Q: A phenylalanine stands out among leucines at this site on large ribosomal subunit protein uL6. The target sequence is: MSRIGRKPVPIPQNVQVEIKDGNCVSVKGPLGQIEKTFSPLLTIKKVDNQIVVERPNDEKFVKALHGLTRALINNMVLGVTQGFEKRLELQGTGYRARVQGNKLVLEVGFSHPVELEIPTGLTVSVQDNTKISVKGIDKELVGQFAAIVRSVRPAEPYKGKGIRYEGEKIRQKAGKAGKK

The starting minibinder, 66 residues long, is: EEINMSFEEMDIKYYEYIEIPPEERTKEAFEFLLEYLKKRIEIEPNYKDYYRIIKTLYEFWLEENQ

The two are predicted to dock like this:
């Protein structure tokens, strides 16, 4: 039996957890509040200052669901306490970004600027017109929106022109058929 | 052929697919993600933001994988 699957999720003092009917878990912390409904196959309890997830049996499928549920709840706690962030950078002459109202505006070589609506719950900021920060309490939302931003103009291998994750290695590669 | 899958089984598959970087996903993975999110919205409407994001990523993916 996996120790990670049975490990409780600690509740920090600055976090309030409510487990509502139907396995609806609400987590409130300094950065906000996030709520998610989980499968009734699992039992979710608040015990002392910990969240405990219990499974009805040891079937492979149920063990996977158990581990997933524990991981998702842990991310909710981390999200409302410290948050999640993805950083991107623009490379290329004349490429720039700005935040205008609730939109991220990208000028990255198309005939018109690309405007992306910033989802509710995310904070997007731009430094030096080229460094984009996507922050929020929802790990999935942060990661997937950052992926949209990068997908507008992915950094190309020759000059590195485009949008990349901070620290992402862009190198000349042999392409899809280049490796022997 | 239509295969009935419980919401719990769909949850496992959804989170496996969402961990795959968008550029490495298959067409089938995107279609599953969108199907899951359409059903989830019926229960929790706040999932509309996730649906729009995944749909936008799929549109970019389609342009690159034509």
């Amino acid at each position: 039996m996996s120790r990670i699957g049975r490990k409780p999720v600690p509740i920090p003092q600055n976090v309030q957890v409510e487990i509502k009917d139907g396995n609806c878990v609400s987590v409130k912390g300094p950065l906000g509040q996030i709520e998610k409904t989980f499968s009734p196959l699992l039992t979710i309890k608040k015990v002392d200052n910990q969240i405990v997830v219990e499974r009805p049996n040891d079937e492979k499928f149920v063990k996977a669901l158990h581990g997933l549920t524990r991981a998702l709840i842990n991310n909710m706690v981390l999200g409302v306490t410290q948050g999640f962030e993805k950083r991107l950078e623009l490379q290329g002459t004349g490429y720039r970004a700005r935040v205008q109202g609730n939109k991220l505006v990208l000028e990255v070589g198309f005939s018109h600027p690309v405007e992306l609506e910033i989802p509710t719950g995310l904070t997007v900021s731009v430094q030096d017109n080229t460094k984009i920060s996507v922050k929020g309490i929802d790990k999935e939302l942060v990661g997937q929106f950052a992926a949209i931003v990068r997908s507008v103009r992915p950094a190309e291998p020759y000059k590195g022109k485009g949008i990349r994750y901070e620290g992402e290695k862009i190198r000349q590669k042999a392409g899809k058929a280049g490796k022997k | 052929e239509e295969i009935n899958m419980s919401f719990e089984e769909m949850d496992i598959k959804y989170y496996e697919y969402i961990e795959i970087p968008p550029e490495e996903r298959t067409k089938e993975a995107f279609e599953f993600l969108l199907e899951y999110l359409k059903k989830r919205i019926e229960i929790e409407p706040n999932y509309k933001d996730y649906y729009r994001i995944i749909k936008t990523l799929y549109e970019f993916w389609l342009e690159e994988n034509q």

How are changes to it judged?

A: Each mutant is compared with the baseline, the best design so far. Structures and effects on binding alike are computed, not measured.

Q: Take serine in place of Glu8, valine in place of Tyr15, tryptophan in place of Tyr47 and methionine in place of Phe60. The originals touch target residues including Ser39, Leu68, Lys36 and Ser151, respectively. Is this deleterious?

A: Yes, severely, in the prediction. No reliable bound arrangement emerges, and no single change can be blamed.

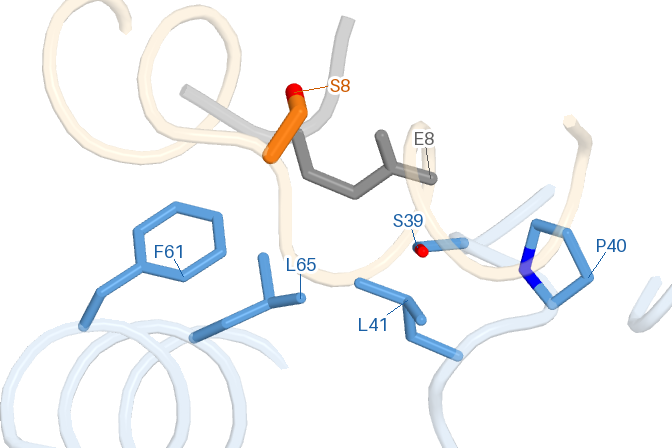
Serine (orange) in place of Glu8 (gray), overlaid on the baseline pose near target Ser39, Phe61 and Leu65 (blue). Only one of the repeated predictions is pictured each time, with dashes for its possible hydrogen bonds; the text follows the consensus of the predictions, so the two can differ.

Q: Binder Tyr15 hydrogen-bonds to target Lys36 and rests against Leu68 and Leu72. With proline in its place, does the binder attach better?

A: No, it is predicted to attach far less well, and its position becomes uncertain. Proline probably both sacrifices the ring's packing and disrupts the first helix.

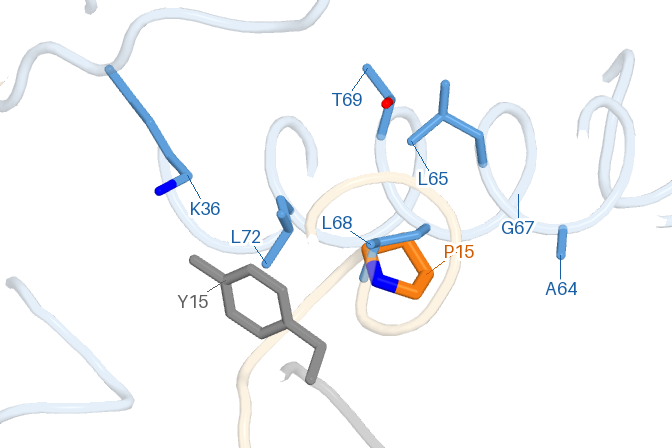
Proline in place of Tyr15, overlaid on the baseline pose near target Lys36, Leu68 and Leu72.

Q: What is the verdict on valine in place of Ile53, which meets target Leu141, Gln144 and Ile148 from the third helix?

A: Favourable; predicted binding goes up, and this becomes the baseline. Valine keeps Gln144 and Ile148, and its smaller size may let the helix settle more comfortably.

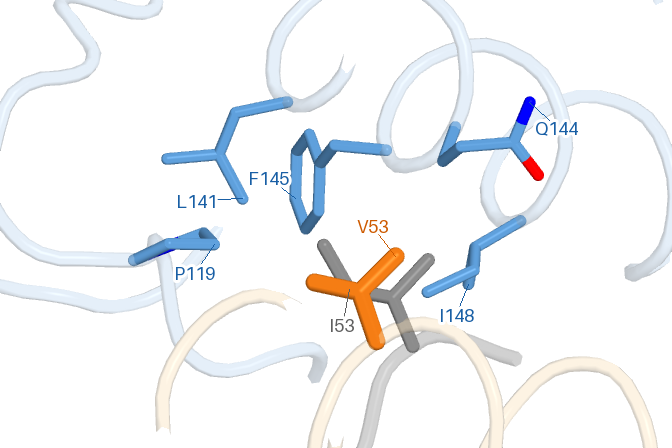
Valine in place of Ile53, near target Leu141, Gln144 and Ile148.

Q: Binder Glu23 pairs with target Arg150, while Tyr50 hydrogen-bonds to target Asp138 and touches Glu140 and Leu141. With threonine in place of Glu23 and lysine in place of Tyr50, does the hold differ?

A: Not really, as modelled. Threonine loses the salt bridge, while lysine forms bridges to Asp138 and Glu140, so the effects may cancel.

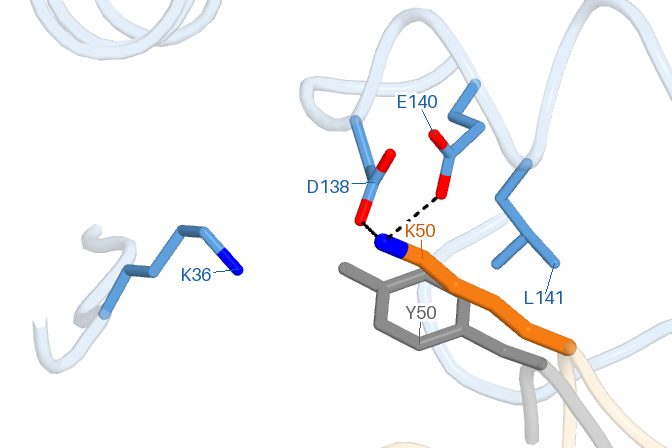
Lysine in place of Tyr50, near target Asp138 and Glu140.

Q: Consider phenylalanine in place of Tyr15, which lies against target Leu68 and Leu72. Does it raise, lower or preserve binding?

A: It lowers predicted binding. Both leucine contacts survive, so they do not explain it. The hydroxyl may matter, since it reaches target Lys36 in some models.

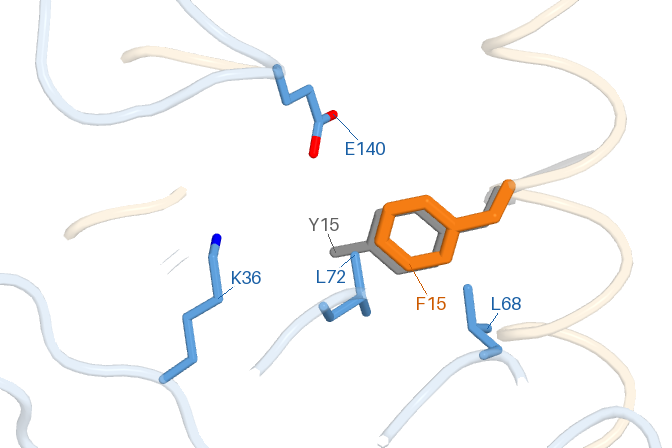
Phenylalanine in place of Tyr15, near target Lys36, Leu68 and Leu72.

Q: Is tyrosine in place of Asp49, which only grazes target Thr120 and Leu141, deleterious?

A: No, it is predicted to be neutral. The ring engages them no more closely than aspartate does.

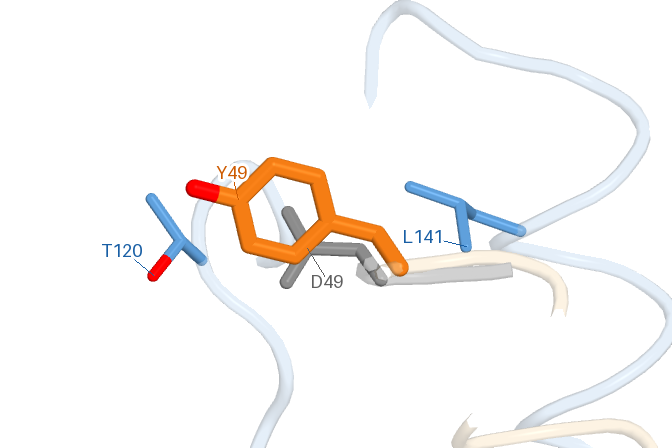
Tyrosine in place of Asp49, near target Thr120 and Leu141.

Q: Binder Phe60 sits against target Ser151 and Val152. Does valine in place of Asp49, with isoleucine in place of Phe60, improve attachment?

A: Yes, modelled attachment is better, and both join the baseline. Val49 reaches target Leu141, Ile60 keeps Ser151, and binder Glu8 picks up target Leu41. Added nonpolar packing may help, though neither change is isolated.

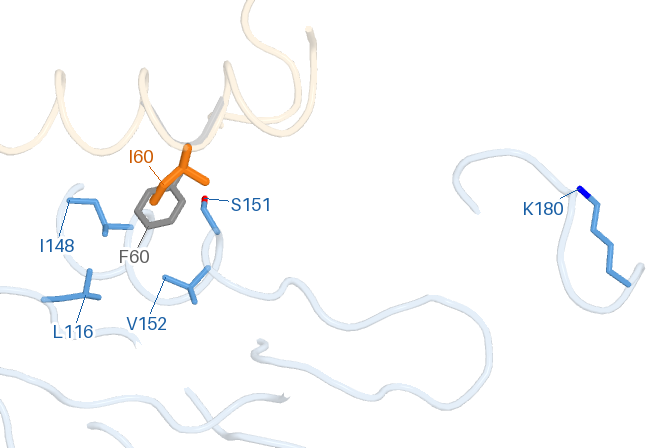
Isoleucine in place of Phe60, near target Ser151 and Val152.

Q: Now take phenylalanine in place of Tyr15, leucine in place of Ile18, isoleucine in place of Val53 and lysine in place of Ile60. The originals' target partners include Lys36, Gln144, Ile148 and Ser151, respectively. The verdict?

A: Unfavourable; computed binding drops sharply. All four still touch the target, but position 15 loses its hydrogen bond, as does binder Tyr14 with target Glu140. Phe15 and Ile53 each fare worse in single comparisons, so both probably contribute.

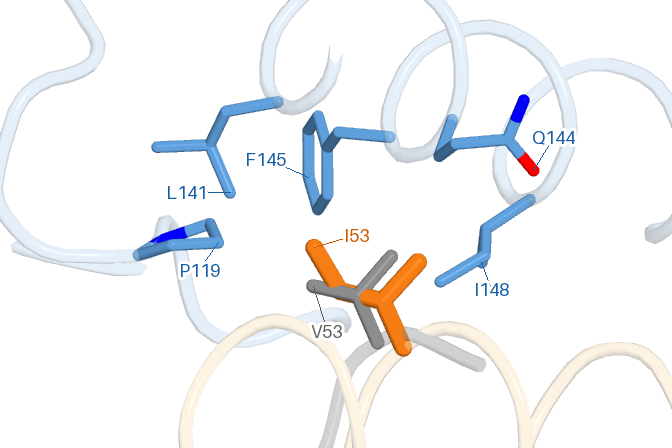
Isoleucine in place of Val53, near target Leu141, Gln144 and Ile148.

Q: Binder Ile12 nestles against target Phe61, Ala64 and Leu65. With arginine in its place, does the binder hold on differently?

A: Yes, its predicted hold weakens. Arginine keeps only Ala64, and binder Tyr15 loses its bond to target Lys36. A charged side chain seems ill suited to this greasy patch.

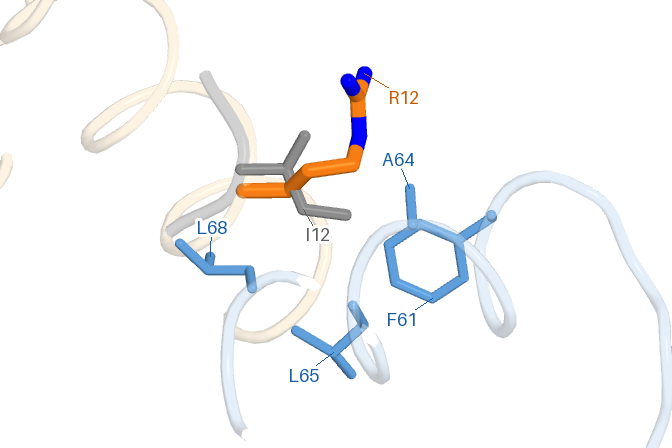
Arginine in place of Ile12, near target Phe61, Ala64 and Leu65.

Q: Binder Glu8 bonds to target Ser39 and touches Leu41, Phe61 and Leu65; Val53 meets target Gln144 and Ile148. What do alanine in place of Glu8 and phenylalanine in place of Val53 do to binding?

A: They lower it greatly in the prediction. Alanine keeps only Phe61. The new ring reaches more of the target, but binder Pro22, Arg25 and Ile54 lose contacts, suggesting that its bulk pries them away.

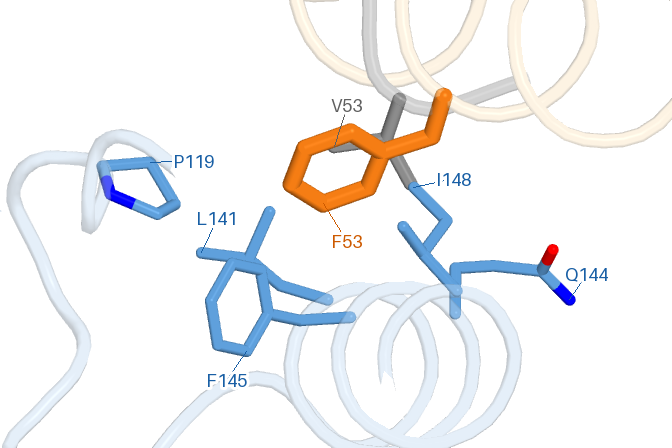
Phenylalanine in place of Val53, near target Pro119, Gln144 and Phe145.

Q: Binder Glu23 bridges from a loop to target Arg150, and Ile60 touches target Ser151. Is alanine in place of Glu23, with valine in place of Ile60, deleterious?

A: Yes, predicted binding suffers. Valine keeps Ser151, but the salt bridge disappears, along with the bond from binder Tyr15 to target Lys36. Those polar losses may be responsible, though the two changes cannot be separated.

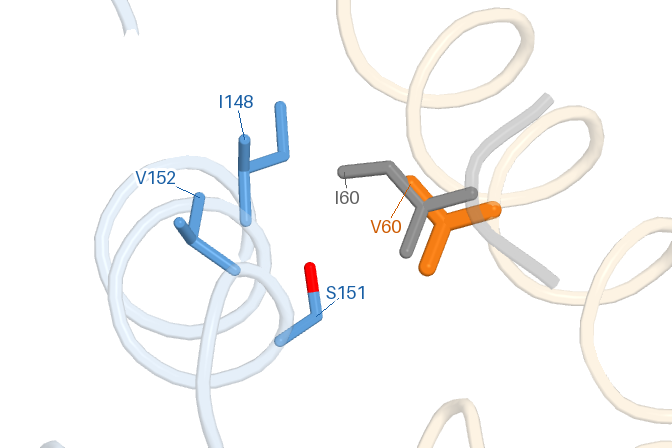
Valine in place of Ile60, near target Ile148, Ser151 and Val152.

Q: Take aspartate in place of Glu8, serine in place of Thr26, glutamate in place of Lys48 and lysine in place of Tyr50. Glu8 and Tyr50 bond to target Ser39 and Asp138; the others lack stable contacts. Does the binder attach better?

A: No, computed attachment is about as before, so the baseline stands. Asp8 keeps the Ser39 bond and Lys50 bridges to target Asp138 and Glu140, while positions 26 and 48 stay uninvolved. Lost packing against target Leu41 and Leu141 may offset the bridges.

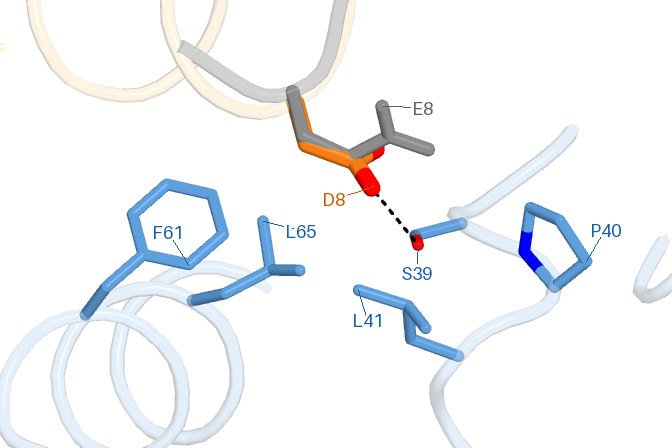
Aspartate in place of Glu8, near target Ser39, Leu41, Phe61 and Leu65.

Q: Binder Glu8 and Glu9 both lean on target Phe61, and Glu8 also bonds to target Ser39. What is the verdict on proline in place of Glu8 and leucine in place of Glu9?

A: Unfavourable; predicted binding falls steeply, and the binder has no dependable placement. Proline's side chain cannot bond to Ser39 and may distort the first helix, but leucine could share the blame.

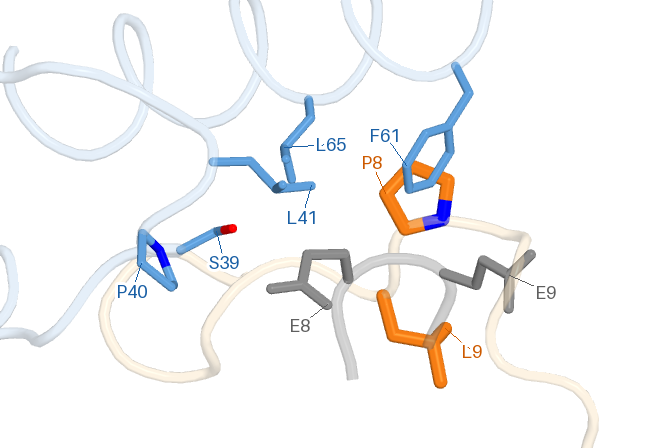
Proline in place of Glu8 and leucine in place of Glu9, overlaid on the baseline pose near target Ser39, Phe61 and Leu65.

Q: Binder Asp11 just brushes target Leu68, while Glu44, in a loop, hydrogen-bonds to target Thr37. With glutamate in place of Asp11 and glutamine in place of Glu44, plus aspartate in place of Glu8 and lysine in place of Tyr50 again, does the hold differ?

A: Yes, the mutant is predicted to hold on better, and all four changes enter the baseline. Glu11 forms a salt bridge with target Lys36, while Gln44 rests against that lysine and bonds to the backbone of target Glu35 and Thr37. Binder Tyr15 gains a bond to target Glu140, and binder Ile43 meets Thr37. Asp8 and Lys50 repeat their contacts from the earlier neutral mutant, which hints that positions 11 and 44 matter without isolating either.

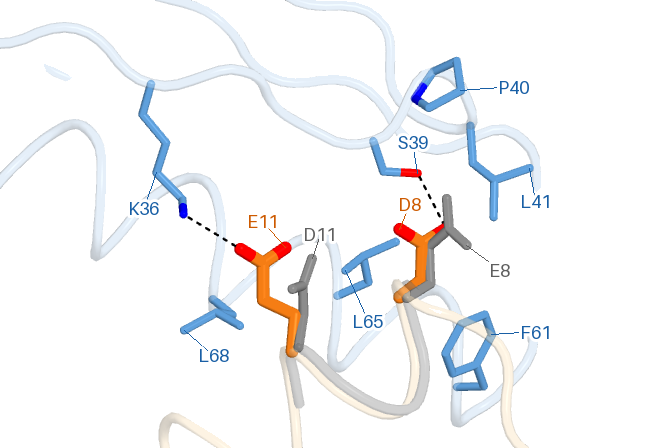
Aspartate in place of Glu8 and glutamate in place of Asp11, near target Lys36, Ser39, Phe61 and Leu68.

Q: Consider leucine in place of Met10, serine in place of Tyr15, leucine in place of Arg25 and tyrosine in place of Arg40. Met10 has no lasting partner; the others bond to target Glu140, Gln144 and the Thr37 backbone, respectively. Is binding raised, lowered or preserved?

A: Greatly lowered, as modelled, with no trustworthy complex to inspect. Serine is probably too small to cover target Leu68 and Leu72, and losing both arginines may add to the cost.

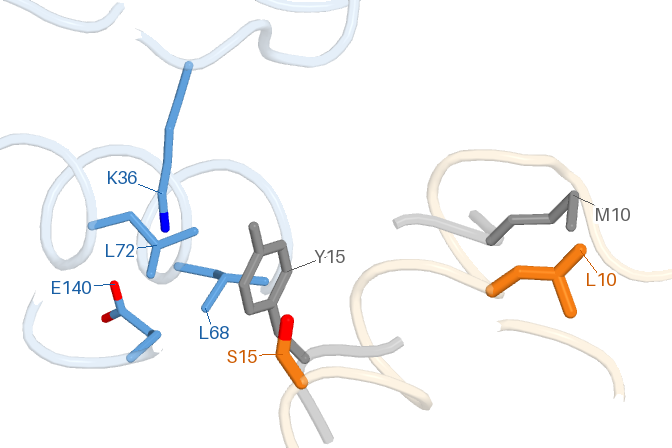
Serine in place of Tyr15 and leucine in place of Met10, with target Lys36, Leu68, Leu72 and Glu140.

Q: Is lysine in place of Tyr15 deleterious, given that the tyrosine now touches target Glu140 as well as Leu68 and Leu72?

A: Yes, it is predicted to be strongly deleterious, and the binder's position is unresolved. Lysine could in principle pair with Glu140, but that apparently cannot replace a ring against the leucines.

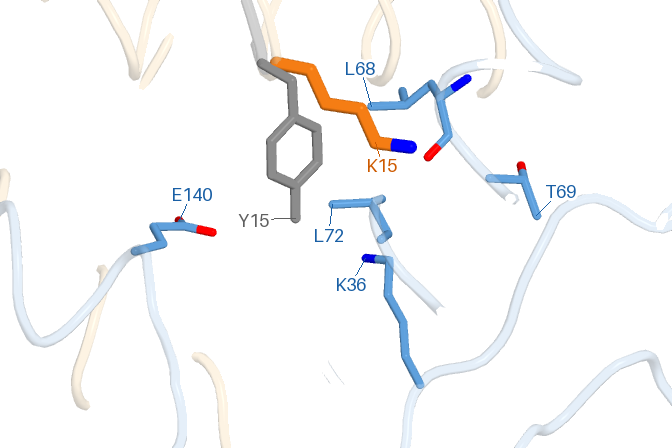
Lysine in place of Tyr15, overlaid on the baseline pose near target Leu68, Leu72 and Glu140.

Q: Binder Ile43, in the second helix, touches target Thr37. With phenylalanine in its place, does the binder attach better?

A: No, predicted attachment is about the same, and isoleucine stays. The ring also meets Thr37, so its extra bulk seems to add little, while binder Val49 loses touch with target Pro119.

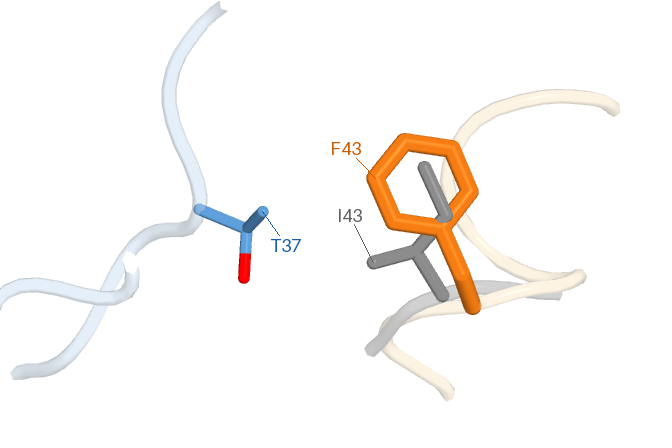
Phenylalanine in place of Ile43, near target Thr37.

Q: Which design comes out best overall?

A: The one carrying Asp8, Glu11, Gln44, Val49, Lys50, Val53 and Ile60. It is predicted to bind far better than the start, with a confidently modelled interface. Its sequence is: EEINMSFDEMEIKYYEYIEIPPEERTKEAFEFLLEYLKKRIEIQPNYKVKYRVIKTLYEIWLEENQ

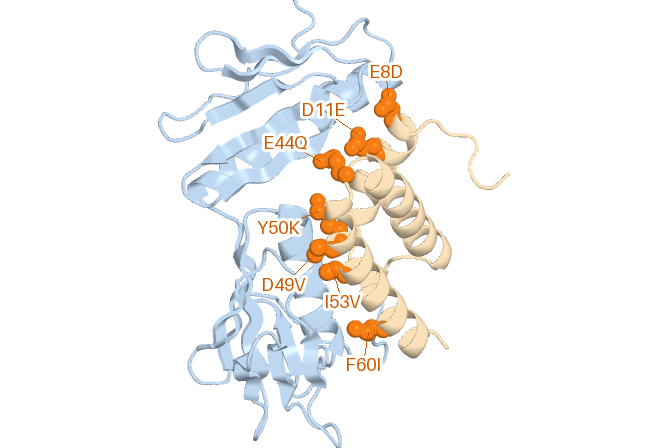
The final complex, with the target pale blue, the binder pale orange and the side chains that differ from the start as orange spheres.

Q: What does this target want from a binder?

A: On the binder's first helix, the predictions favour tyrosine at 15, with its ring on target Leu68 and Leu72 and its hydroxyl available for bonding. They also favour nonpolar isoleucine at 12 against target Phe61 and Leu65, and an acidic residue at 8 to bond with target Ser39.

On the third helix they favour compact nonpolar side chains, most clearly valine at 53 against target Gln144 and Ile148, with Val49 and Ile60 supported only as a pair. Around these patches, the best design matches charges: binder Glu11 with target Lys36, binder Glu23 with target Arg150, and binder Lys50 with target Asp138 and Glu140. Its Gln44 bonds to the target backbone, though none of these four residues is tested alone.

The predictions argue against replacing Tyr15, putting proline in the first helix, placing arginine at 12 or adding bulk at 53, even when the larger side chain touches more of the target.